# Side-chain replacements in an antibody Fv against a fungal TUDOR domain protein

The target is the hypervirulence associated protein TUDOR domain-containing protein from Agaricomycetes.

Target sequence: MASSTDIKDKEGEAIHAGDTVYTKIRGGGREGEVETVYDKSGGVVEGSGEGVRIDVKHPPKVVFTDQHGHQVSHNPGTLTHPKK

Starting Fv, numbered sequentially along each chain: VH: QVQLQQPGADLVRPGVSVKLSCKASGYTFTDHPMNWVKQRPGQGLEWIGMIYPLDDDTRLSQKFKDKATLTVDKSSSTAYMQLSSPTSEDSAVYYCARFRNPEEDDDYWGQGTLVTVSA VL: DIVLTQSPASLTVSLGQRATISCRASKSLYDDGVNWLEWYQQKPGQPPKLLIYRASNLASGIPARFSGSGSRTDFTLTINPVEADDVATYYCQQGDDLPFTFGGGTKLEIK

Predicted complex (target, then binder):
């Protein structure tokens, strides 16, 4: 696909399926490997979307499973790639 | 439509453990941690702890580590808090709460259970 | 544990005036570009009701006469103008680190 992927983390790094991402939440953080990325139109631009069981609202969104086994979706701009 | 249902009151004899319930509805119970908060009459709020229903991971305030035990029954979407060896200092309203997720703009709280430990 | 100190403990204002409630944290609550402080309103016999999250964001259905400000260790809840429905106790809560902790509360009354 030659189209630009504008889905980037807080620091401007592109987000791809399989990347480890992190975000701060109340009382801690969430970390996991990216499963699916939805662009602004709600289209899947990374991953397949086939394993997503949650209701993803207000794209763009990044879906991953956190350290407690919760599948979650977050705005791309709230995420970082750890180990910089 | 998210609701957390708690019994309104529970009368407890000193030293007899009590198990408080919080029945969740209107959302997928295993997707959100459940918090418990204590409030003695006329006093402020104290966070007791929280439990992640999917993996049973619990986090307790150090003050309550020997007082409270948090559990869930996933099949009934119900969270529980057991108070061991109650004394008069355990007489309080106990709330369950689902705190907002980062994308949300509100919390969900139960109405609270008034626990009275009789003399 | 992060200690939250609210002042004043009680506050009496006239209808239509401004009420200002302070919350000071024992360490900075600024992390990841966010101030992890919430404000709650509680009326007798009711659970706490979320007013403000992340220091300055209005919770669902909360009127704009409530506002939050401040950063790091010093935070303020402002009610302007105060209405009769605002008689309640107000708590700040930090969400930065476990255990979650609350301020001691500020009781608002109308004279």
């Amino acid at each position: 696909m030659a189209s630009s992927t504008d889905i980037k983390d807080k620091e401007g790094e592109a987000i791809h399926a399989g990347d480890t991402v992190y975000t701060k939440i109340r009382g801690g953080g969430r970390e996991g490997e990216v499963e699916t990325v939805y662009d602004k139109s709600g289209g899947v631009v990374e991953g397949s979307g086939e394993g997503v069981r949650i209701d993803v609202k207000h794209p763009p969104k990044v879906v991953f499973t956190d350290q407690h086994g919760h599948q979650v979706s977050h705005n791309p701009g709230t995420l970082t790639h750890p180990k910089k | 439509q998210v609701q957390l249902q708690q019994p309104g009151a529970d009368l407890v004899r000193p030293g007899v453990s009590v198990k408080l319930s919080c029945k969740a509805s209107g959302y997928t119970f295993t997707d959100h941690p459940m918090n418990w908060v204590k409030q003695r009459p006329g006093q402020g709020l104290e966070w007791i702890g929280m439990i992640y229903p999917l993996d049973d991971d619990t986090r307790l305030s150090q003050k309550f580590k020997d007082k409270a035990t948090l559990t869930v029954d996933k099949s009934s979407s119900t969270a529980y808090m057991q108070l061991s060896s109650p004394t008069s200092e355990d007489s309080a309203v106990y709330y369950c709460a689902r705190f907002r997720n980062p994308e949300e703009d509100d919390d969900y709280w139960g109405q609270g259970t008034l626990v009275t430990v009789s003399a | 544990d992060i200690v939250l100190t609210q002042s004043p403990a009680s506050l009496t204002v006239s209808l239509g005036q401004r009420a200002t409630i302070s919350c000071r944290a024992s360490k900075s609550l600024y992390d990841d570009g966010v101030n992890w402080l919430e404000w709650y309103q509680q009326k007798p016999g009711q659970p706490p009701k979320l007013l403000i999250y992340r220091a300055s964001n209005l919770a669902s259905g909360i009127p704009a006469r409530f506002s939050g400000s401040g950063s790091r260790t010093d935070f303020t809840l402002t009610i302007n103008p105060v209405e009769a429905d605002d008689v309640a106790t107000y708590y700040c809560q930090q969400g930065d680190d476990l255990p979650f902790t609350f301020g001691g509360g500020t009781k608002l009354e109308i004279k």

All structures and binding changes described here are computed, and none has been checked by experiment.

1. With heavy-chain D57I, predicted affinity is about the same, and the starting design remains the running best. Aspartate and isoleucine both rest against target H68, so this CDR-H2 contact appears not to need a charge.

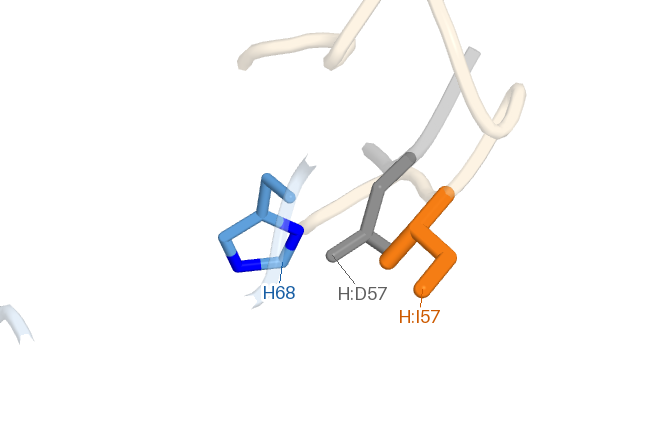
Heavy-chain D57I beside target H68, with the old side chain gray, the new one orange and target residues blue. Throughout, dashed lines are the polar contacts of just the one model drawn; some don't hold up in repeat predictions, and the text doesn't count them.

2. Light-chain D32S is predicted to boost binding and becomes the running best. In CDR-L1, a salt bridge to target K10 gives way to a backbone hydrogen bond, while contact with target K24 persists. Light-chain D31 also loses its salt bridge to K24, so the contacts do not readily explain the gain.

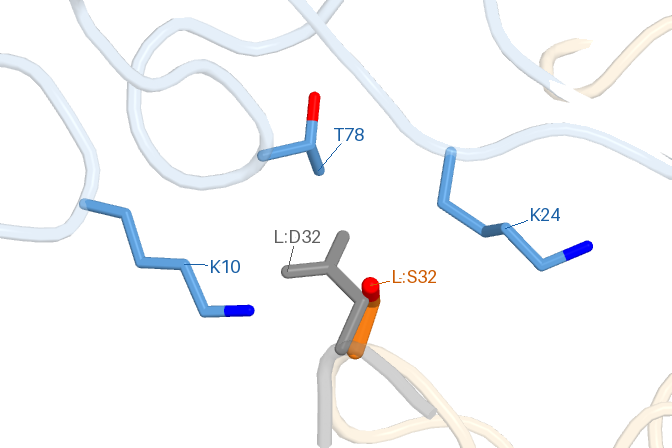
Light-chain D32S with target K10, K24 and T78.

3. Heavy-chain D55S + light-chain G95I gives much lower predicted affinity. In the running best, D55 hydrogen-bonds to target H68, and G95 in CDR-L3 makes a backbone-to-backbone hydrogen bond with target G27. The variant cannot be placed reliably, and either replacement could be responsible.

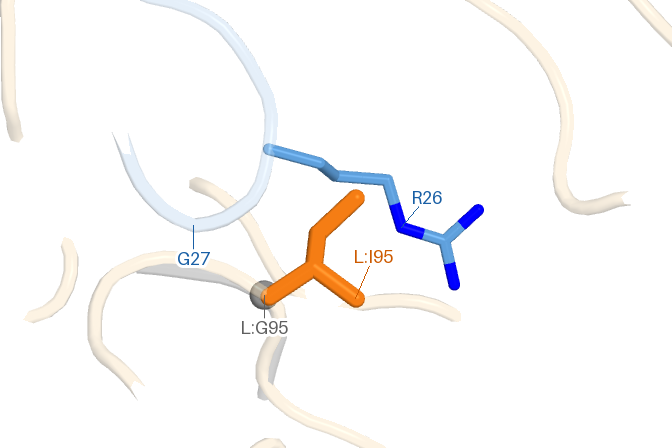
Light-chain G95I laid onto the earlier design's pose, with target R26 and G27.

4. Heavy-chain E103D + light-chain Q93Y is predicted to diminish binding sharply. E103 in CDR-H3 lies against target K61, and Q93 in CDR-L3 hydrogen-bonds to target R26. Aspartate has less reach and tyrosine more bulk, but with no dependable model of the complex, either explanation is tentative.

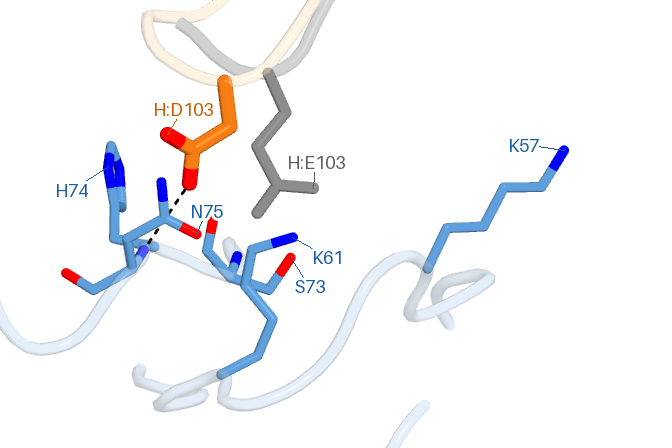
Heavy-chain E103D with target K57, K61, S73, H74 and N75.

5. For light-chain G95W alone, predicted affinity is far lower. No reliable binding geometry emerges. Glycine lets this backbone approach target G27 closely, and a large indole ring probably cannot fit there.

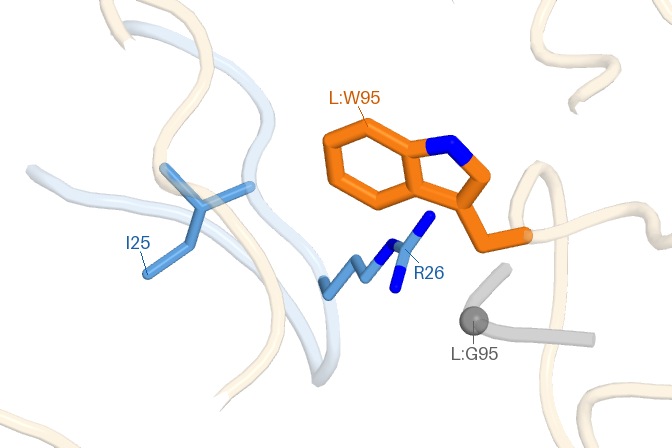
Light-chain G95W with target I25 and R26.

6. Heavy-chain R59N + light-chain L98A is predicted to diminish binding greatly. R59 only grazes target H68, whereas L98 in CDR-L3 covers target G27. Removing that nonpolar cover may be costly, but the variant's placement is uncertain and the two effects cannot be separated.

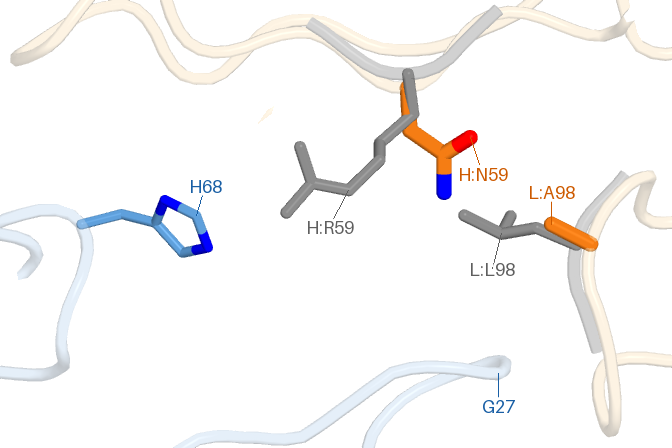
Light-chain L98A and heavy-chain R59N with target G27 and H68.

7. With light-chain G33R + G95A, predicted affinity is much lower. Position 33 in CDR-L1, previously without a steady contact, forms a salt bridge with target E11. A95 keeps the backbone bond to target G27 and touches target R26, which now lies near the like charge of heavy-chain R100. Even a methyl group may disturb this site, although R33 could share the blame.

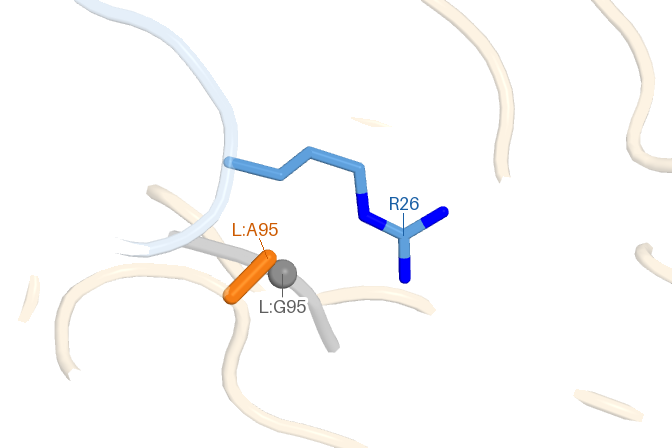
Light-chain G95A beside target R26.

8. Heavy-chain L54I leaves predicted affinity essentially unchanged and is not kept. Leucine in CDR-H2 meets target G69 and H70. Its isomer also reaches target H68, without evident benefit.

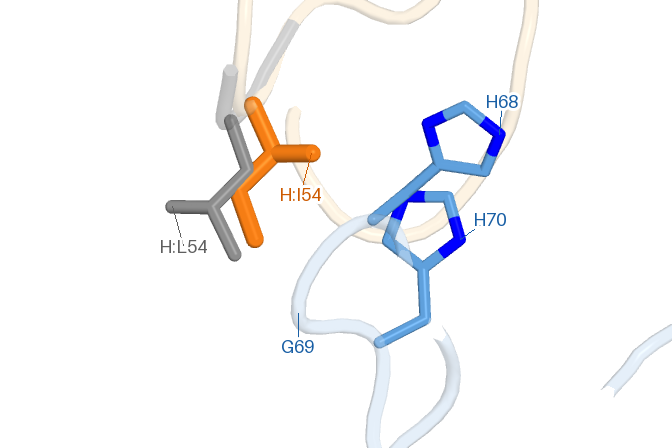
Heavy-chain L54I with target H68, G69 and H70.

9. With heavy-chain N101E, predicted affinity is higher, giving a new running best. A hydrogen bond from CDR-H3 to target R30 becomes a salt bridge, a plausible source of the gain. Backbone hydrogen bonds also form from heavy-chain D31 to target H70 and from light-chain D96 to target G27, while heavy-chain D107 loses its salt bridge to target R26.

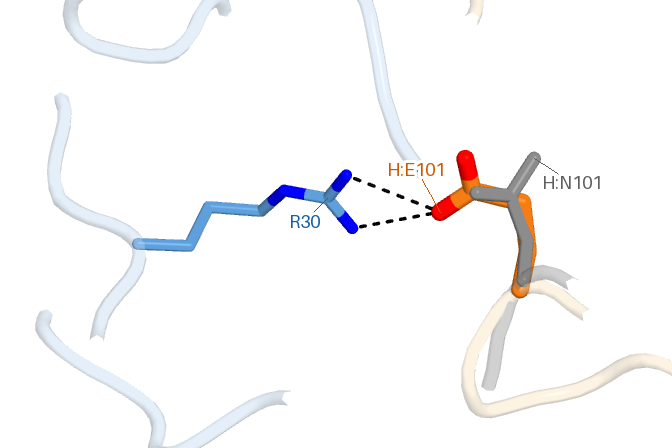
Heavy-chain N101E beside target R30.

10. Light-chain G95Q is predicted to diminish binding severely. Glutamine retains the backbone bond to target G27 and adds a hydrogen bond to target R26. However, R26 loses its salt bridge with light-chain E38 and its hydrogen bond with light-chain Q93, and again lies near heavy-chain R100. A side chain at position 95 seems to displace the arginine's better partners.

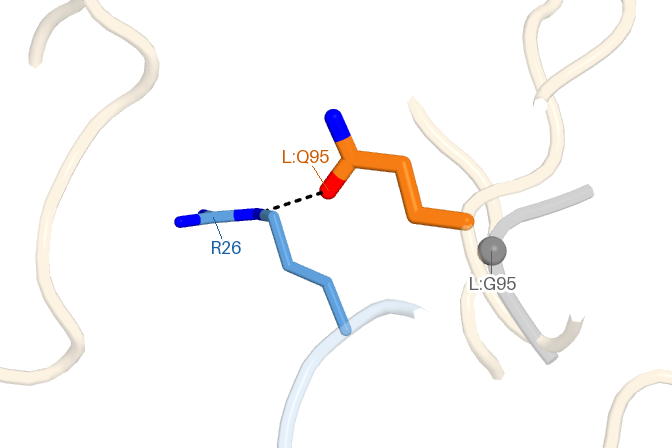
Light-chain G95Q beside target R26.

11. Predicted affinity is far lower for heavy-chain Y52E + E103S. In CDR-H2, E52 preserves contact with target H68 and H70 and adds a hydrogen bond to H70, but lacks tyrosine's aromatic face. S103 only brushes target K61 and S73, whereas glutamate lay against K61 and hydrogen-bonded to target N75. Either loss could matter.

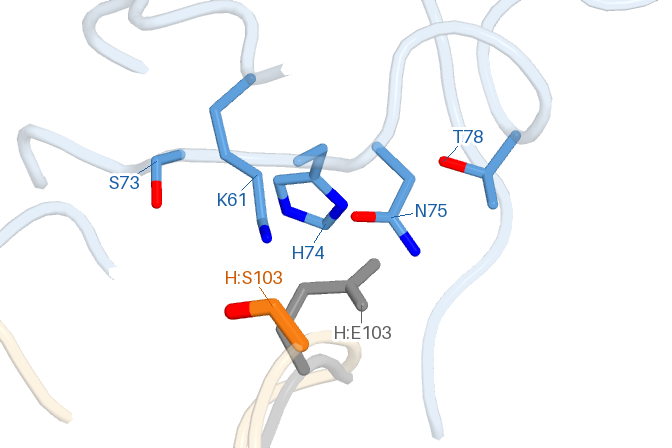
Heavy-chain E103S with target K61, S73, H74, N75 and T78.

12. Heavy-chain E104D makes little difference to predicted affinity, and the running best stands. Neither acid at this CDR-H3 position steadily contacts the target, which is consistent with length mattering little.

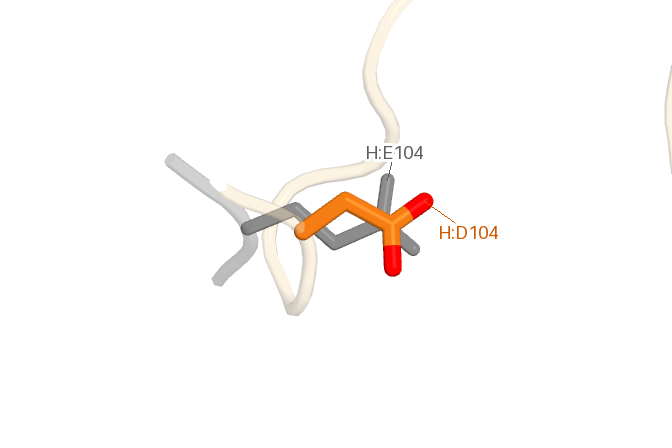
Heavy-chain E104D, with no target residue close enough to be drawn.

13. Heavy-chain L54I + light-chain G33D is predicted to boost binding, and both replacements enter the running best. I54 extends contact from target G69 to H68 and H70, while D33 forms a salt bridge with target K10, which G33 did not engage. Heavy-chain D31 loses its backbone bond to H70. Since L54I was neutral in trial 8, the new charge pair is the likelier cause, though G33D is not tested alone.

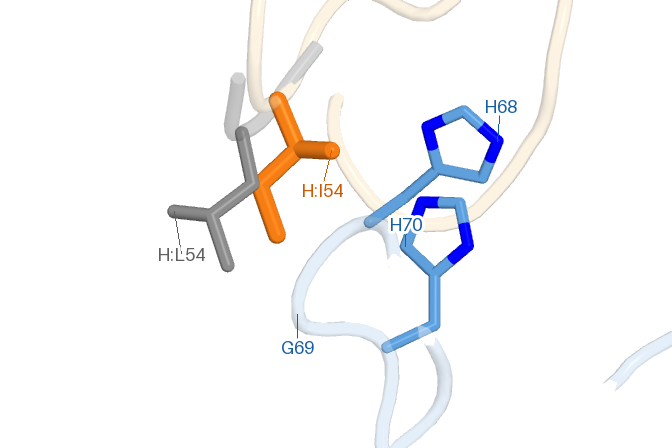
Heavy-chain L54I with target H68, G69 and H70.

14. With heavy-chain P53T + light-chain L98I, predicted affinity is much lower. I98 makes less contact with target G27 than leucine does. Neither residue at position 53 steadily touches the target, yet heavy-chain Y52 and I54 lose target H68, and heavy-chain T30 loses its backbone bond to target H70. Proline may help hold CDR-H2 in shape.

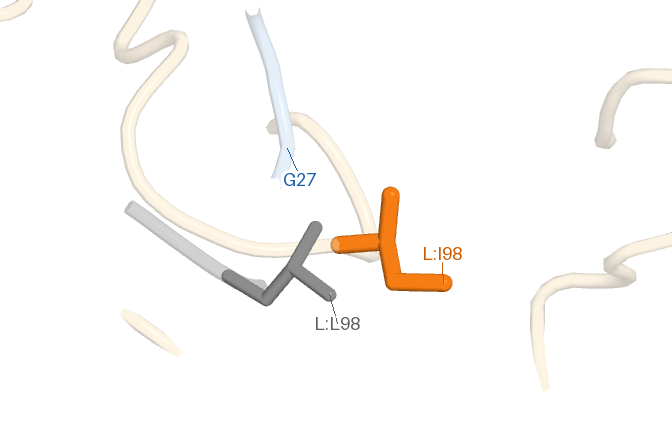
Light-chain L98I beside target G27.

15. Heavy-chain R100Y + light-chain L98I leaves predicted affinity roughly level and is not carried forward. Tyrosine in CDR-H3 settles against target R26, which arginine only skimmed, while I98 again loosens contact with target G27. This points toward P53T as the main problem in trial 14, unless Y100 is offsetting a cost of I98.

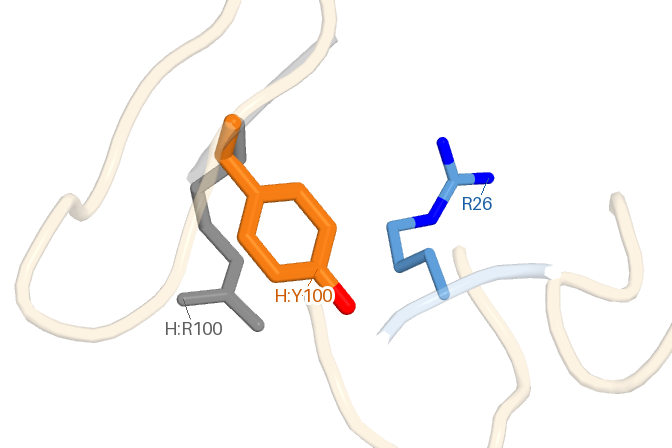
Heavy-chain R100Y beside target R26.

16. Light-chain F100S is predicted to diminish binding drastically. The CDR-L3 phenylalanine lies against target R26 and G27, whereas serine makes no lasting contact. The Fv shifts, and despite new salt bridges elsewhere, heavy-chain T30 and I54 lose their contacts with target H70. The ring appears to help position the whole interface.

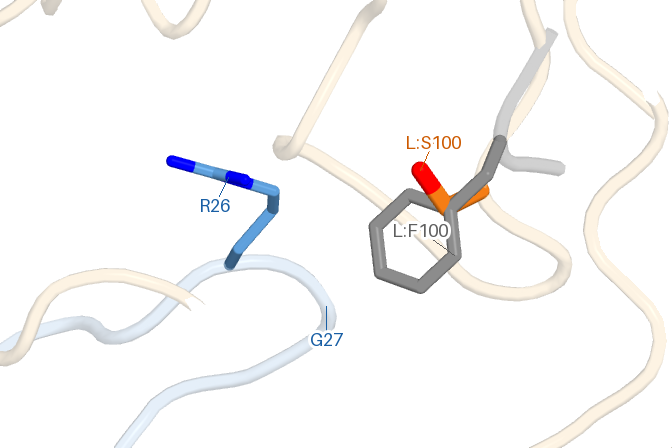
Light-chain F100S with target R26 and G27.

17. For heavy-chain Y52R + D57I, predicted affinity is lower. R52 still touches target H68 and H70 and gains a hydrogen bond to H68, but heavy-chain I54, D55 and I57 all lose contact with H68. D57I alone was neutral in trial 1, suggesting that arginine fits this site less well than tyrosine, at least alongside I57.

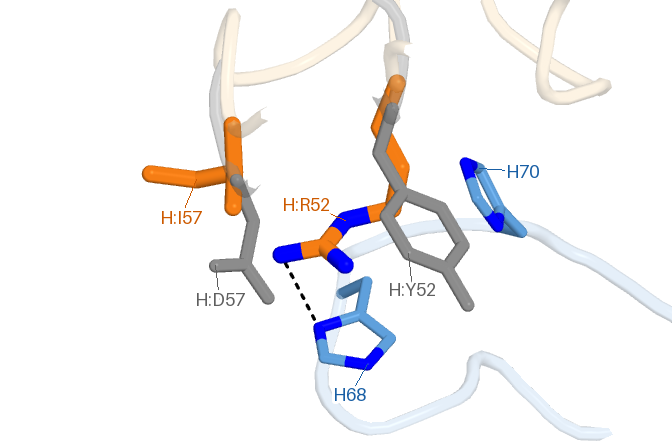
Heavy-chain Y52R and D57I with target H68 and H70.

18. Heavy-chain E101Y is predicted to diminish binding. Tyrosine lies against target R30 and hydrogen-bonds to it, but cannot form glutamate's salt bridge. As with asparagine, a neutral partner seems to suit this arginine less well than an acid.

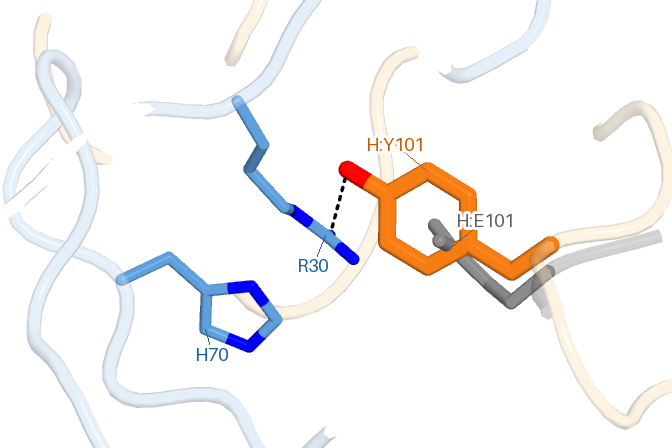
Heavy-chain E101Y with target R30 and H70.

The overall best is the design from trial 13, carrying heavy-chain L54I + N101E and light-chain D32S + G33D. Its interface is modeled with confidence, and its predicted affinity is much higher than that of the starting Fv.

Final sequence: VH: QVQLQQPGADLVRPGVSVKLSCKASGYTFTDHPMNWVKQRPGQGLEWIGMIYPIDDDTRLSQKFKDKATLTVDKSSSTAYMQLSSPTSEDSAVYYCARFREPEEDDDYWGQGTLVTVSA VL: DIVLTQSPASLTVSLGQRATISCRASKSLYDSDVNWLEWYQQKPGQPPKLLIYRASNLASGIPARFSGSGSRTDFTLTINPVEADDVATYYCQQGDDLPFTFGGGTKLEIK

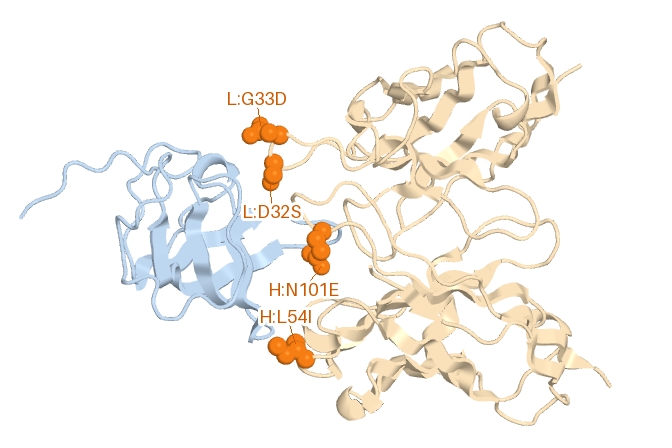
The whole final complex, with the target pale blue, the binder pale orange and side chains that differ from the start as orange spheres.

The predictions favor a binder that closely surrounds target R26 and G27. Light-chain E38 and Q93 supply R26 with an acid and a hydrogen-bonding partner, while light-chain W36 and F100 and heavy-chain F99 supply aromatic surfaces. Light-chain L98 covers G27, and light-chain position 95 is best left as glycine, since every variant with a side chain there fares much worse.

Around this center, the predictions favor acids facing the target's basic residues: heavy-chain E101 for R30, heavy-chain E103 for K61, light-chain D96 for K24 and probably light-chain D33 for K10. Placement matters, because serine is preferred to aspartate at light-chain position 32. At target H68 to H70, the favored arrangement has heavy-chain Y52 as an aromatic surface, leucine or isoleucine at 54 and D55 as a hydrogen-bonding partner, probably supported by P53.

The changes to avoid are crowding light-chain position 95, removing the ring of light-chain F100 and neutralizing heavy-chain E101. Shortening heavy-chain E103 or replacing heavy-chain Y52 with a charged residue also looks unfavorable, though that evidence comes only from paired replacements.